# Tuning an antibody Fv against a CBM6 domain-containing protein

An arginine on a β-strand, ringed by acidic antibody side chains, was the landmark of this site. It belonged to a CBM6 domain-containing protein from unclassified Acidobacteriota, and the binder was an antibody Fv. The structures and binding effects here, however plausible, were computed and never measured.

Target: MSIEGEAGSGDGQVRQRSRASGGQTVHLGPGERRSWMMKVGATEQAYALAVTYSNGKEGENEIIRVMVDGSLTRSFQNRDSGDSIEGWNVFVTDPAGTSMLRSGSHTIALEVEGGDGCVEIDLLTLTPTGGAF

Starting Fv: VH: EVQLQESGPSLVKPSQTLSLTCSVTGDSSSYLKWSWIRKFPGNKLEYMGYIDYEGDTEYHPSLKSRISITRDTSKNQHYLQLSSVTTEDTATYYCANANFDYWGEGTLVTVSA VL: DIVLTQSPATLSVTPGDSVSLSCRASQSVDEFLHWYQQKSHESPRLLIKYIDELESGIPSRFSGSGSGTDFTLSINSVETEDFGMYFCQQSANQIRTFGGGTKLEIK

Predicted structure:
């Protein structure tokens, strides 16, 4: 199940990117935080979170902190997503951790660590894990 | 660390355009969005809008017809223009970053005939 | 617009007292509620971000709590330097808003 980056609330500004899902992203700069409410059904089970984003070549790679229901679950360093200066309209998808989630609503938050770079969030995806390791 | 400083006239006549400059010094590379806030007599704070790293703006709807925020990245400055002012626009005007964790010193602008 | 209602409007205390300042939002702001202090002739100063995250350099006598629509700033053992205005602010939507403020003054 997926939610568009612009559907969240909090920090960030919506950008138009022709290759993004839905044609839009949300830009997050250093120290900025945004959250998304995602509903999962069925019984409590493990979910893998994936983040689809862009990072143009002009910026530094950033550390993205991932919070689930207010708790830090992991951090990952974003990658350059494209060639040359057009990389902001090129997207990559990275794993952002797994969590045990009960049926119902959960809050997923991303925060860019302080520094001098930024990231554009296109999509968040939760996928039930099939027990695979 | 970043520092912000407002400058501009302290007295503006009704129907004129209020024009203010925010000068940003220090390490500003981490702060990609800049905003304006004003404080009315009686301590009411109003967010006015911001400008981002690509020059895109967002304005409070009540001001949309009268406000312009622009920037000059080569001077590390951003600007507020508020047209058709009335005495109700008398306030202390602040510039800040988008997260409001750095504020300028503020400048009082009085709108009076 | 999301309206933030702060109470009381004025709070008179003696140094050493502990106090709580209230902020109520007209709709849920999730975790995107922040607190500022403004002393006379100074700019606002961020105290607490995201409900309960103390800003660097802010004394630990300040704390925040709450959720959704009801939020509290607590000052444990008020010091003379704490007198001034306190504002809550929300960033849950694109149009940021501030509360009307609480004046903390010496009794």
């Amino acid at each position: 199940m997926s939610i568009e980056g612009e559907a969240g609330s909090g920090d960030g500004q919506v950008r138009q990117r022709s290759r993004a899902s839905g044609g839009q992203t949300v830009h997050l700069g250093p120290g900025e935080r945004r959250s998304w409410m995602m509903k999962v059904g069925a019984t409590e089970q493990a979910y893998a979170l994936a983040v689809t984003y862009s990072n143009g070549k002009e910026g530094e790679n950033e550390i993205i902190r991932v919070m689930v229901d207010g708790s830090l679950t992991r951090s990952f360093q974003n990658r350059d997503s494209g060639d040359s200066i057009e990389g902001w309209n090129v997207f990559v998808t990275d794993p952002a951790g797994t969590s045990m989630l009960r049926s119902g609503s959960h809050t997923i938050a991303l925060e860019v660590e302080g520094g001098d770079g930024c990231v554009e969030i296109d999509l968040l995806t939760l996928t039930p894990t099939g027990g695979a390791f | 660390e970043v520092q912000l400083q407002e400058s501009g006239p302290s007295l503006v006549k009704p129907s004129q355009t209020l024009s203010l400059t925010c000068s940003v010094t220090g390490d500003s590379s981490s702060y990609l969005k800049w905003s304006w806030i004003r404080k009315f007599p009686g301590n009411k704070l109003e967010y006015m809008g911001y400008i981002d790293y690509e020059g895109d703006t967002e304005y409070h709807p009540s001001l949309k017809s009268r406000i312009s925020i622009t920037r000059d990245t080569s001077k590390n400055q951003h600007y507020l223009q508020l047209s058709s002012v009335t005495t109700e626009d008398t306030a202390t005007y602040y510039c800040a970053n988008a997260n409001f964790d750095y504020w300028g010193e503020g400048t009082l602008v009085t709108v009076s005939a | 617009d999301i309206v933030l209602t702060q109470s009381p409007a004025t709070l008179s205390v003696t140094p050493g007292d502990s106090v709580s300042l209230s902020c109520r939002a007209s709709q849920s702001v999730d975790e995107f509620l922040h607190w500022y202090q403004q002393k006379s002739h100074e700019s606002p100063r961020l105290l607490i971000k995201y409900i309960d995250e103390l800003e660097s350099g802010i004394p630990s006598r300040f704390s925040g709590s709450g959720s959704g629509t009801d939020f509290t700033l607590s000052i444990n053992s008020v010091e003379t330097e704490d007198f001034g205005m306190y504002f809550c602010q929300q960033s849950a939507n694109q149009i940021r808003t501030f509360g009307g403020g609480t004046k903390l003054e010496i009794k």

Numbering runs sequentially along each chain, not by an antibody scheme. Binder residues carry VH or VL; all others are the target's.

The arginine, Arg15, formed salt bridges with VH Asp52, Glu54 and Asp56 in CDR-H2. Nearby, VH Lys33 paired with Glu32. The light chain met Arg33 and the loop from Ser9 to Gly12. Each round altered the best design so far, the template.

## Round 1: VL S91F

VL Ser91, in CDR-L3, brushed Gly10 and Asp11. Taken alone, the S91F variant was predicted to bind far less tightly than the template and was dropped. No reliable complex emerged. A phenyl ring probably needed more room than the target loop allowed.

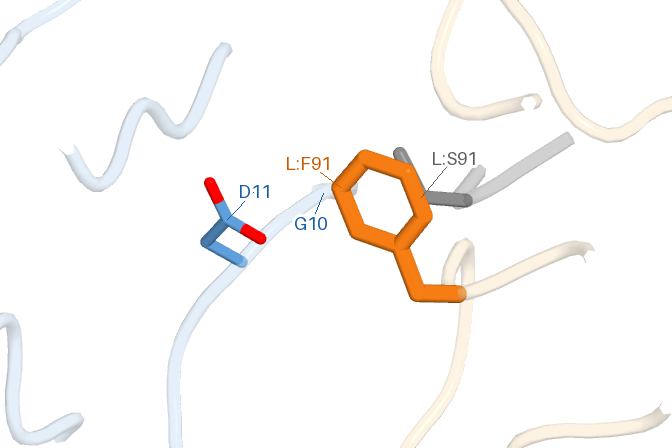
VL S91F beside Gly10 and Asp11, with the old side chain gray, the new one orange and target residues blue. Each close-up shows one of several predicted models, with close polar atoms joined by dashes; the text counts only contacts that most of the models share.

## Round 2: VL E31D + Y50S + S91D

VL Glu31 paired with Arg33, while VL Tyr50 lay against that arginine and hydrogen-bonded to Asp11. VL Ser91 grazed Gly10 and Asp11. In this variant, predicted recognition was far poorer than in the template, which stayed. With no dependable pose, I could only suspect the lost ring or a new negative charge near Asp11.

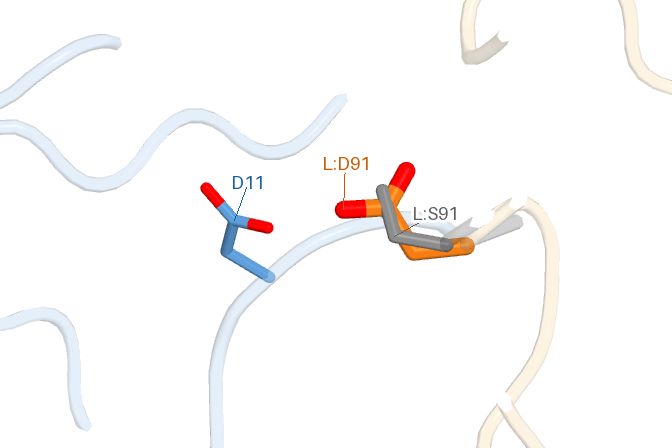
VL S91D near Asp11, with the variant laid onto the earlier pose.

## Round 3: VH Y53D

VH Tyr53, in CDR-H2, rested on His27 and hydrogen-bonded to Glu120. The computed effect of Y53D on binding was an improvement, and the variant became the template.

The aspartate hydrogen-bonded to His27, formed a salt bridge with Lys57 and touched Cys118. Elsewhere, VH Asn99 gained a hydrogen bond to the Gly31 backbone, while VH Glu54 let go of Arg17. A short carboxylate seemed to suit the histidine and lysine better than a bulky ring had.

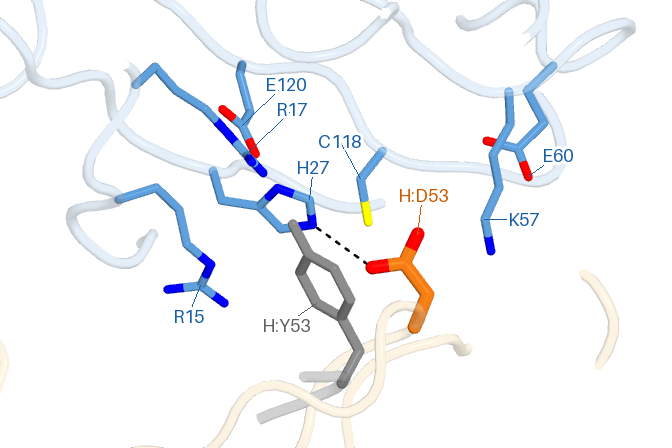
VH Y53D among Arg15, His27, Lys57, Cys118 and Glu120.

## Round 4: VH N99R + VL F32K + VL R96K

VH Asn99 bonded to the Gly31 backbone. VL Phe32 spread across Ser9, Gly10 and Arg33 through Ser35, and VL Arg96 skimmed Gly10 through Gly12. What these substitutions produced was much weaker predicted binding, so they were discarded.

The complex could not be placed with confidence. Trading a broad aromatic surface for a positive charge beside Arg33 looked costly, though that substitution was never isolated.

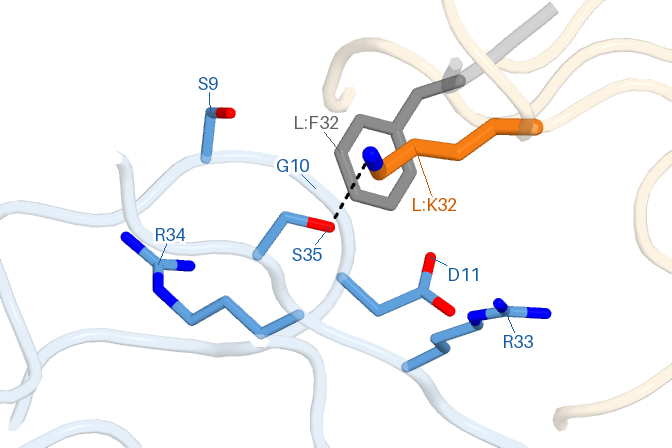
VL F32K with Ser9, Gly10, Asp11 and Arg33 through Ser35.

## Round 5: VL D30I

VL Asp30, in CDR-L1, hydrogen-bonded to Ser9. D30I yielded a binder expected to grip about as firmly as the template, and it was not kept. Isoleucine only grazed Ser9 and Ser35, while VH Ser30 regained an earlier bond to the Gly115 backbone. The Ser9 bond was apparently dispensable or compensated.

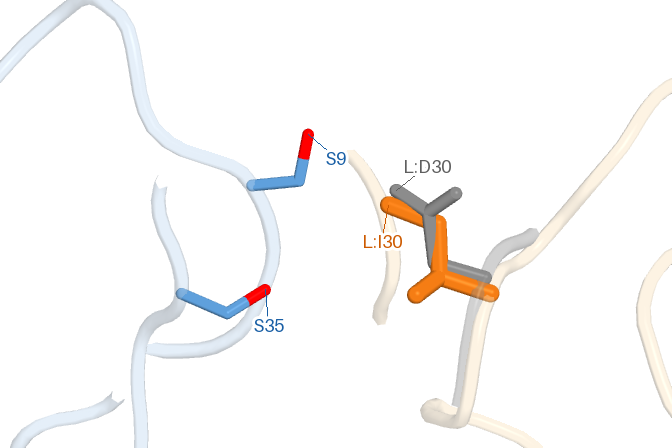
VL D30I next to Ser9 and Ser35.

## Round 6: VH S30R

VH Ser30, in CDR-H1, lightly touched Pro30 and Gly115. With S30R, modelled binding came out about equal to the template's, so serine stayed. Arginine reached the Glu113 backbone, but a hydrogen bond from so flexible a side chain may have been worth little.

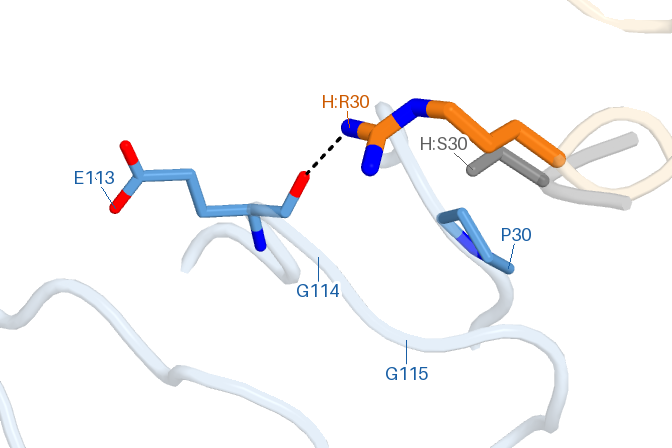
VH S30R near Pro30, Glu113, Gly114 and Gly115.

## Round 7: VH N99T + VH D101N + VL A92V

In CDR-H3, VH Asn99 bonded to the Gly31 backbone and VH Asp101 had no lasting target contact. VL Ala92 made a main-chain hydrogen bond with Gly10. Taken together, the substitutions were predicted to tighten binding, and all were carried forward.

VH Thr99 settled against Gly31 and Glu32, VL Val92 kept the main-chain bond, and VH Asn101 stayed clear of the target. VL Asp30 lost Ser9 and VL Glu31 lost Arg33. Closer packing or the removal of a negative charge might have helped, but credit could not be assigned.

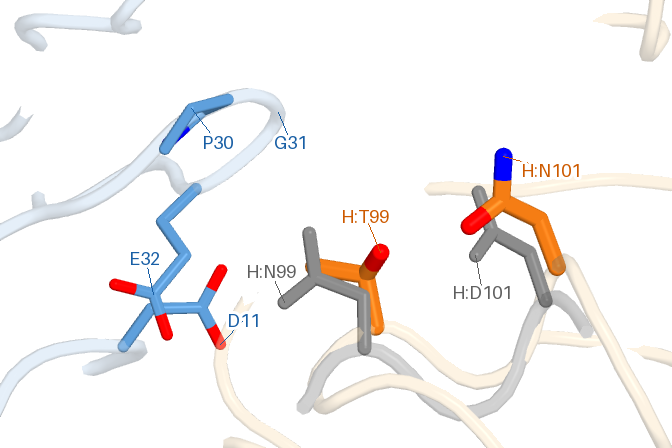
VH N99T and D101N with Asp11, Pro30, Gly31 and Glu32.

## Round 8: VH K33W + VL E31T + VL N93T

VH Lys33, in CDR-H1, made a salt bridge with Glu32 and a hydrogen bond to the His27 backbone. VL Glu31 grazed Ser35 and Thr107, and VL Asn93 grazed Gly10. In this variant, computed recognition was far poorer than in the template, which was retained.

The pose shifted. Tryptophan lay against Gln13, His27 and Glu32 without the lysine's polar bonds, and VH Asp53 lost its links to His27 and Lys57. Neither threonine held a contact. The bulky, uncharged indole was the likeliest, though unproven, cause.

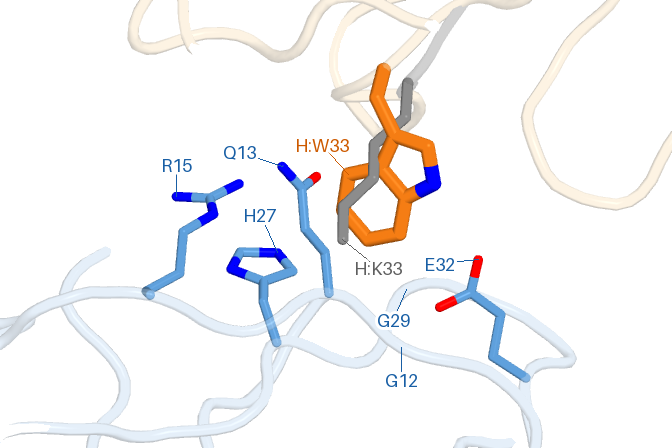
VH K33W near Gln13, His27 and Glu32, with the old binder laid onto the new pose.

## Round 9: VH T99R + VL V92Q

VH Thr99 sat against Gly31 and Glu32, and VL Val92 bonded to Gly10 through the main chain. The predicted effect on binding was a reduction, and the pair was set aside.

Arginine kept the packing and added a bond to the Gly31 backbone. Glutamine kept the Gly10 bond and touched Ser9. VL Asp30 and Glu31 even recovered their partners, so the contacts did not explain the decline.

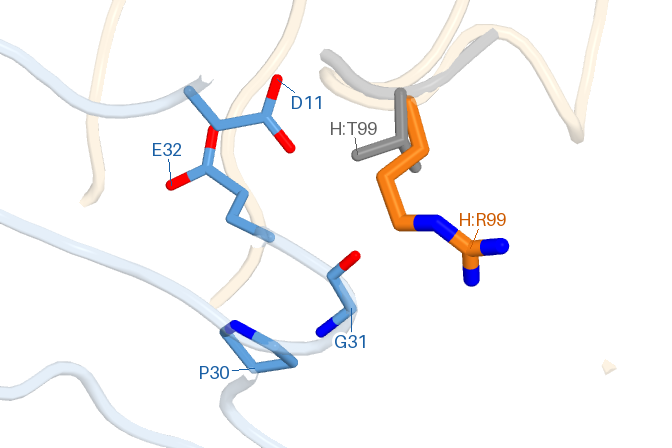
VH T99R beside Asp11, Pro30, Gly31 and Glu32.

## Round 10: VH S30K

VH Ser30 by now had no persistent target contact. What S30K produced was essentially unaltered predicted binding, and the template stood. Lysine found no partner either, although VL Gln94 gained a bond to the Gly12 backbone. The position probably lay at the rim of the interface.

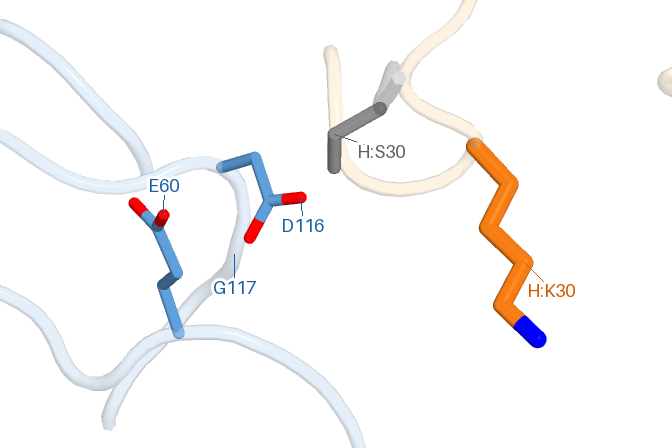
VH S30K with Glu60, Asp116 and Gly117.

## Round 11: VH S30N + Y50F

VH Ser30 was free of the target, whereas VH Tyr50, in CDR-H2, leaned on Gln13 and hydrogen-bonded to it. The pair yielded a binder modelled to grip about as firmly as the template, and was not adopted. Asparagine stayed free, and phenylalanine kept the packing without the bond, suggesting that the hydroxyl contributed little.

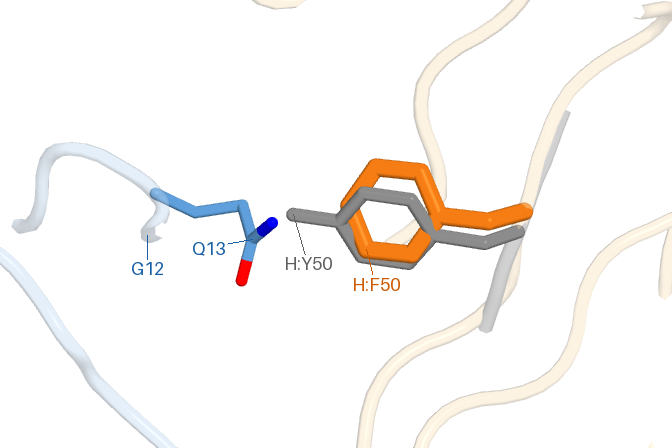
VH Y50F beside Gly12 and Gln13.

## Round 12: VH D52W + VL Y50P

VH Asp52 paired with Arg15, and VL Tyr50, in CDR-L2, bonded to Asp11 and lay on Arg33. With these substitutions, predicted binding came out far weaker, and the template remained. No trustworthy pose was found. Tryptophan removed a charge partner for Arg15 and proline may have distorted CDR-L2; either could have sufficed.

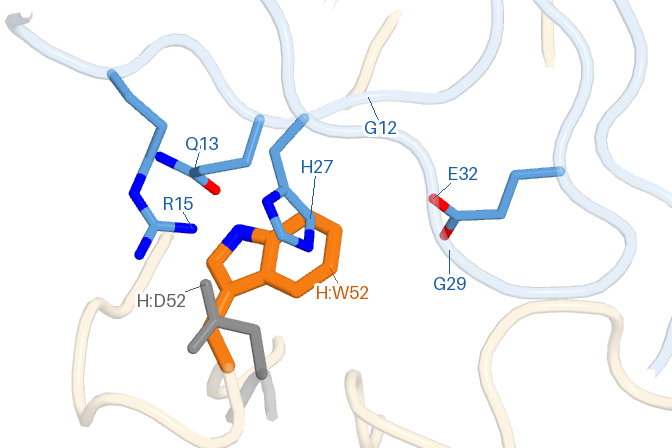
VH D52W among Gln13, Arg15, His27 and Glu32.

## Round 13: VH Y50K + VH E54R + VL D30N

VH Tyr50 engaged Gln13, VH Glu54 now paired with Lys57, and VL Asp30 brushed Ser9. Taken as a set, the substitutions were expected to leave binding about as tight as the template's, and were not kept.

VH Lys50 and VL Asn30 made only glancing contact. VH Arg54 packed on Arg15, bringing its charge close to that residue and Arg17, while VH Asp53 and Asp56 lost their salt bridges. New CDR-H1 contacts with Asp116, Cys118 and His27 may have offset these costs.

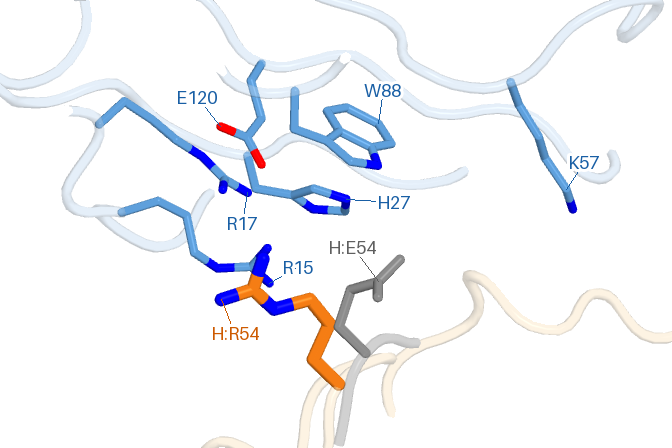
VH E54R with Arg15, Arg17, Lys57, Trp88 and Glu120.

## Round 14: VH Y50G

VH Tyr50 still packed against Gln13 and hydrogen-bonded to it. In the Y50G variant, predicted recognition was about equal to the template's, so tyrosine stayed. Glycine made no stable contact. Alongside the phenylalanine and lysine results, this implied that the whole side chain added little.

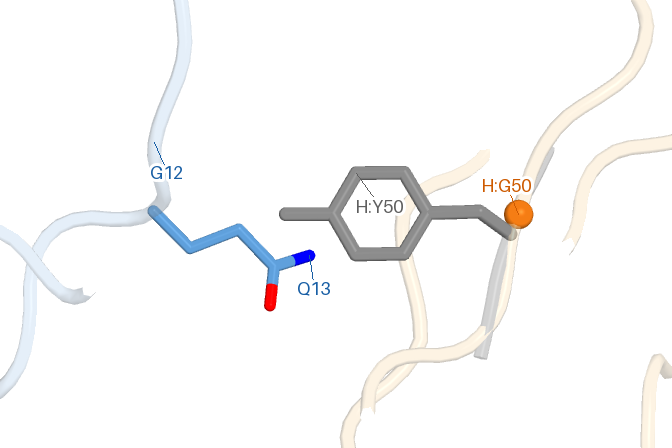
VH Y50G near Gly12 and Gln13.

## Round 15: VH S29E

VH Ser29, in CDR-H1, just reached Asp116. The computed effect of S29E on binding was neutral, leaving the template in place. Glutamate merely skimmed Pro30, apparently finding no use for its charge.

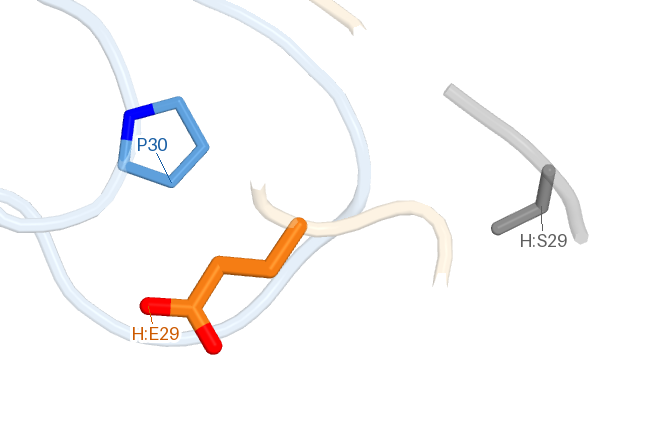
VH S29E near Pro30, with the old binder laid onto the new pose.

## Round 16: VH A98N + VL D30E

VH Ala98, in CDR-H3, grazed Glu32, and VL Asp30 grazed Ser9. What the pair produced was tighter predicted binding, and it became the template.

VH Asn98 packed against Glu32 and hydrogen-bonded to it, while VL Glu30 bonded to Ser9. VH Tyr31 also gained contact with Cys118. Both longer side chains plausibly closed small gaps. The tolerance of isoleucine at VL position 30 inclined me toward the asparagine, but neither was tested alone.

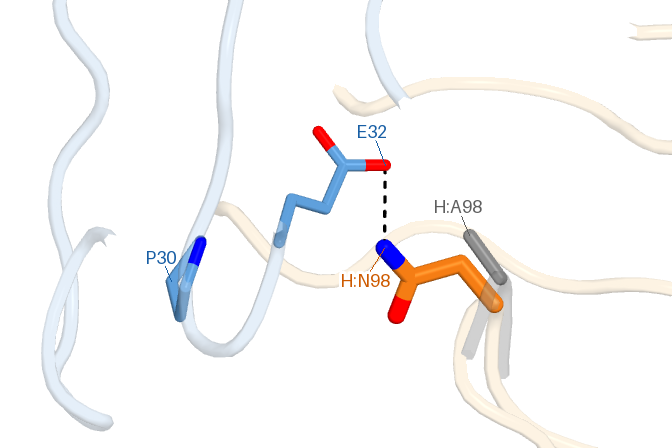
VH A98N beside Pro30 and Glu32.

## Round 17: VL Y50L + Q94Y

VL Tyr50 rested on Arg33, and VL Gln94, in CDR-L3, lightly touched Gly12 and Gln13. The pair yielded a binder predicted to grip less firmly than the template, and was dropped.

Leucine still met Arg33, but the new tyrosine found no lasting contact. Across the interface, VH Glu54 gained a bond to Trp88, while VH Tyr31 lost its packing on Lys57, Gly117 and Cys118. An aromatic ring may have suited the flat guanidinium better than leucine did, though the pairing left that uncertain.

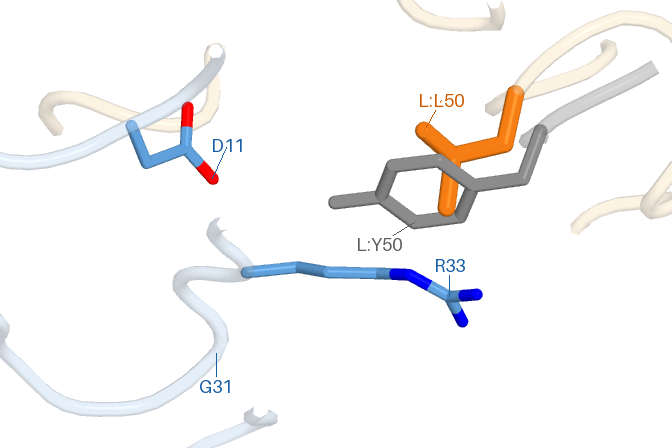
VL Y50L with Asp11, Gly31 and Arg33.

## The resulting design

The best design came from round 16, carrying VH Y53D + A98N + N99T + D101N and VL D30E + A92V. It was predicted to bind far better than the starting Fv, with a confidently modelled interface.

Final Fv: VH: EVQLQESGPSLVKPSQTLSLTCSVTGDSSSYLKWSWIRKFPGNKLEYMGYIDDEGDTEYHPSLKSRISITRDTSKNQHYLQLSSVTTEDTATYYCANNTFNYWGEGTLVTVSA VL: DIVLTQSPATLSVTPGDSVSLSCRASQSVEEFLHWYQQKSHESPRLLIKYIDELESGIPSRFSGSGSGTDFTLSINSVETEDFGMYFCQQSVNQIRTFGGGTKLEIK

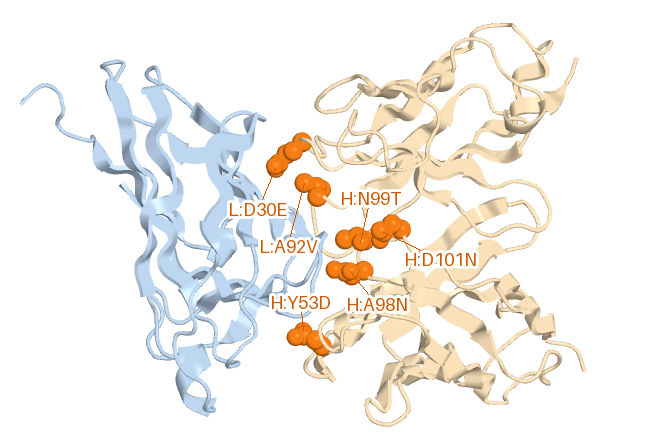
The final complex, with the target pale blue, the binder pale orange and side chains that differ from the start as orange spheres.

## What this target wants

The predictions favored carboxylates facing the target's basic residues: VH Asp52, Glu54 and Asp56 at Arg15, and VL Glu31 and Glu53 at Arg33. The clearest single gain was VH Asp53, serving both His27 and Lys57. Some of these salt bridges came and went without penalty, so not all were essential.

The target's acids were met by VH Lys33 and Asn98 at Glu32, with the compact VH Thr99 alongside, and by VL Arg96 at Asp11. Aromatic rings supplied packing: VH Tyr31 against Pro30, Lys57 and Asp116 through Cys118, VL Phe32 against Ser9, Gly10 and Ser35, and VL Tyr50 against Arg33. Beside Gly10, the models favored a small residue at VL position 91 and consistently used the main chain of VL position 92.

VH positions 29, 30 and 50 and VL position 30 tolerated change. The predictions argued against bulk at VL position 91. Less directly, because the substitutions came in groups, they disfavored tryptophan at VH position 33 or 52, arginine at VH position 99, and loss of the ring at VL position 32 or 50.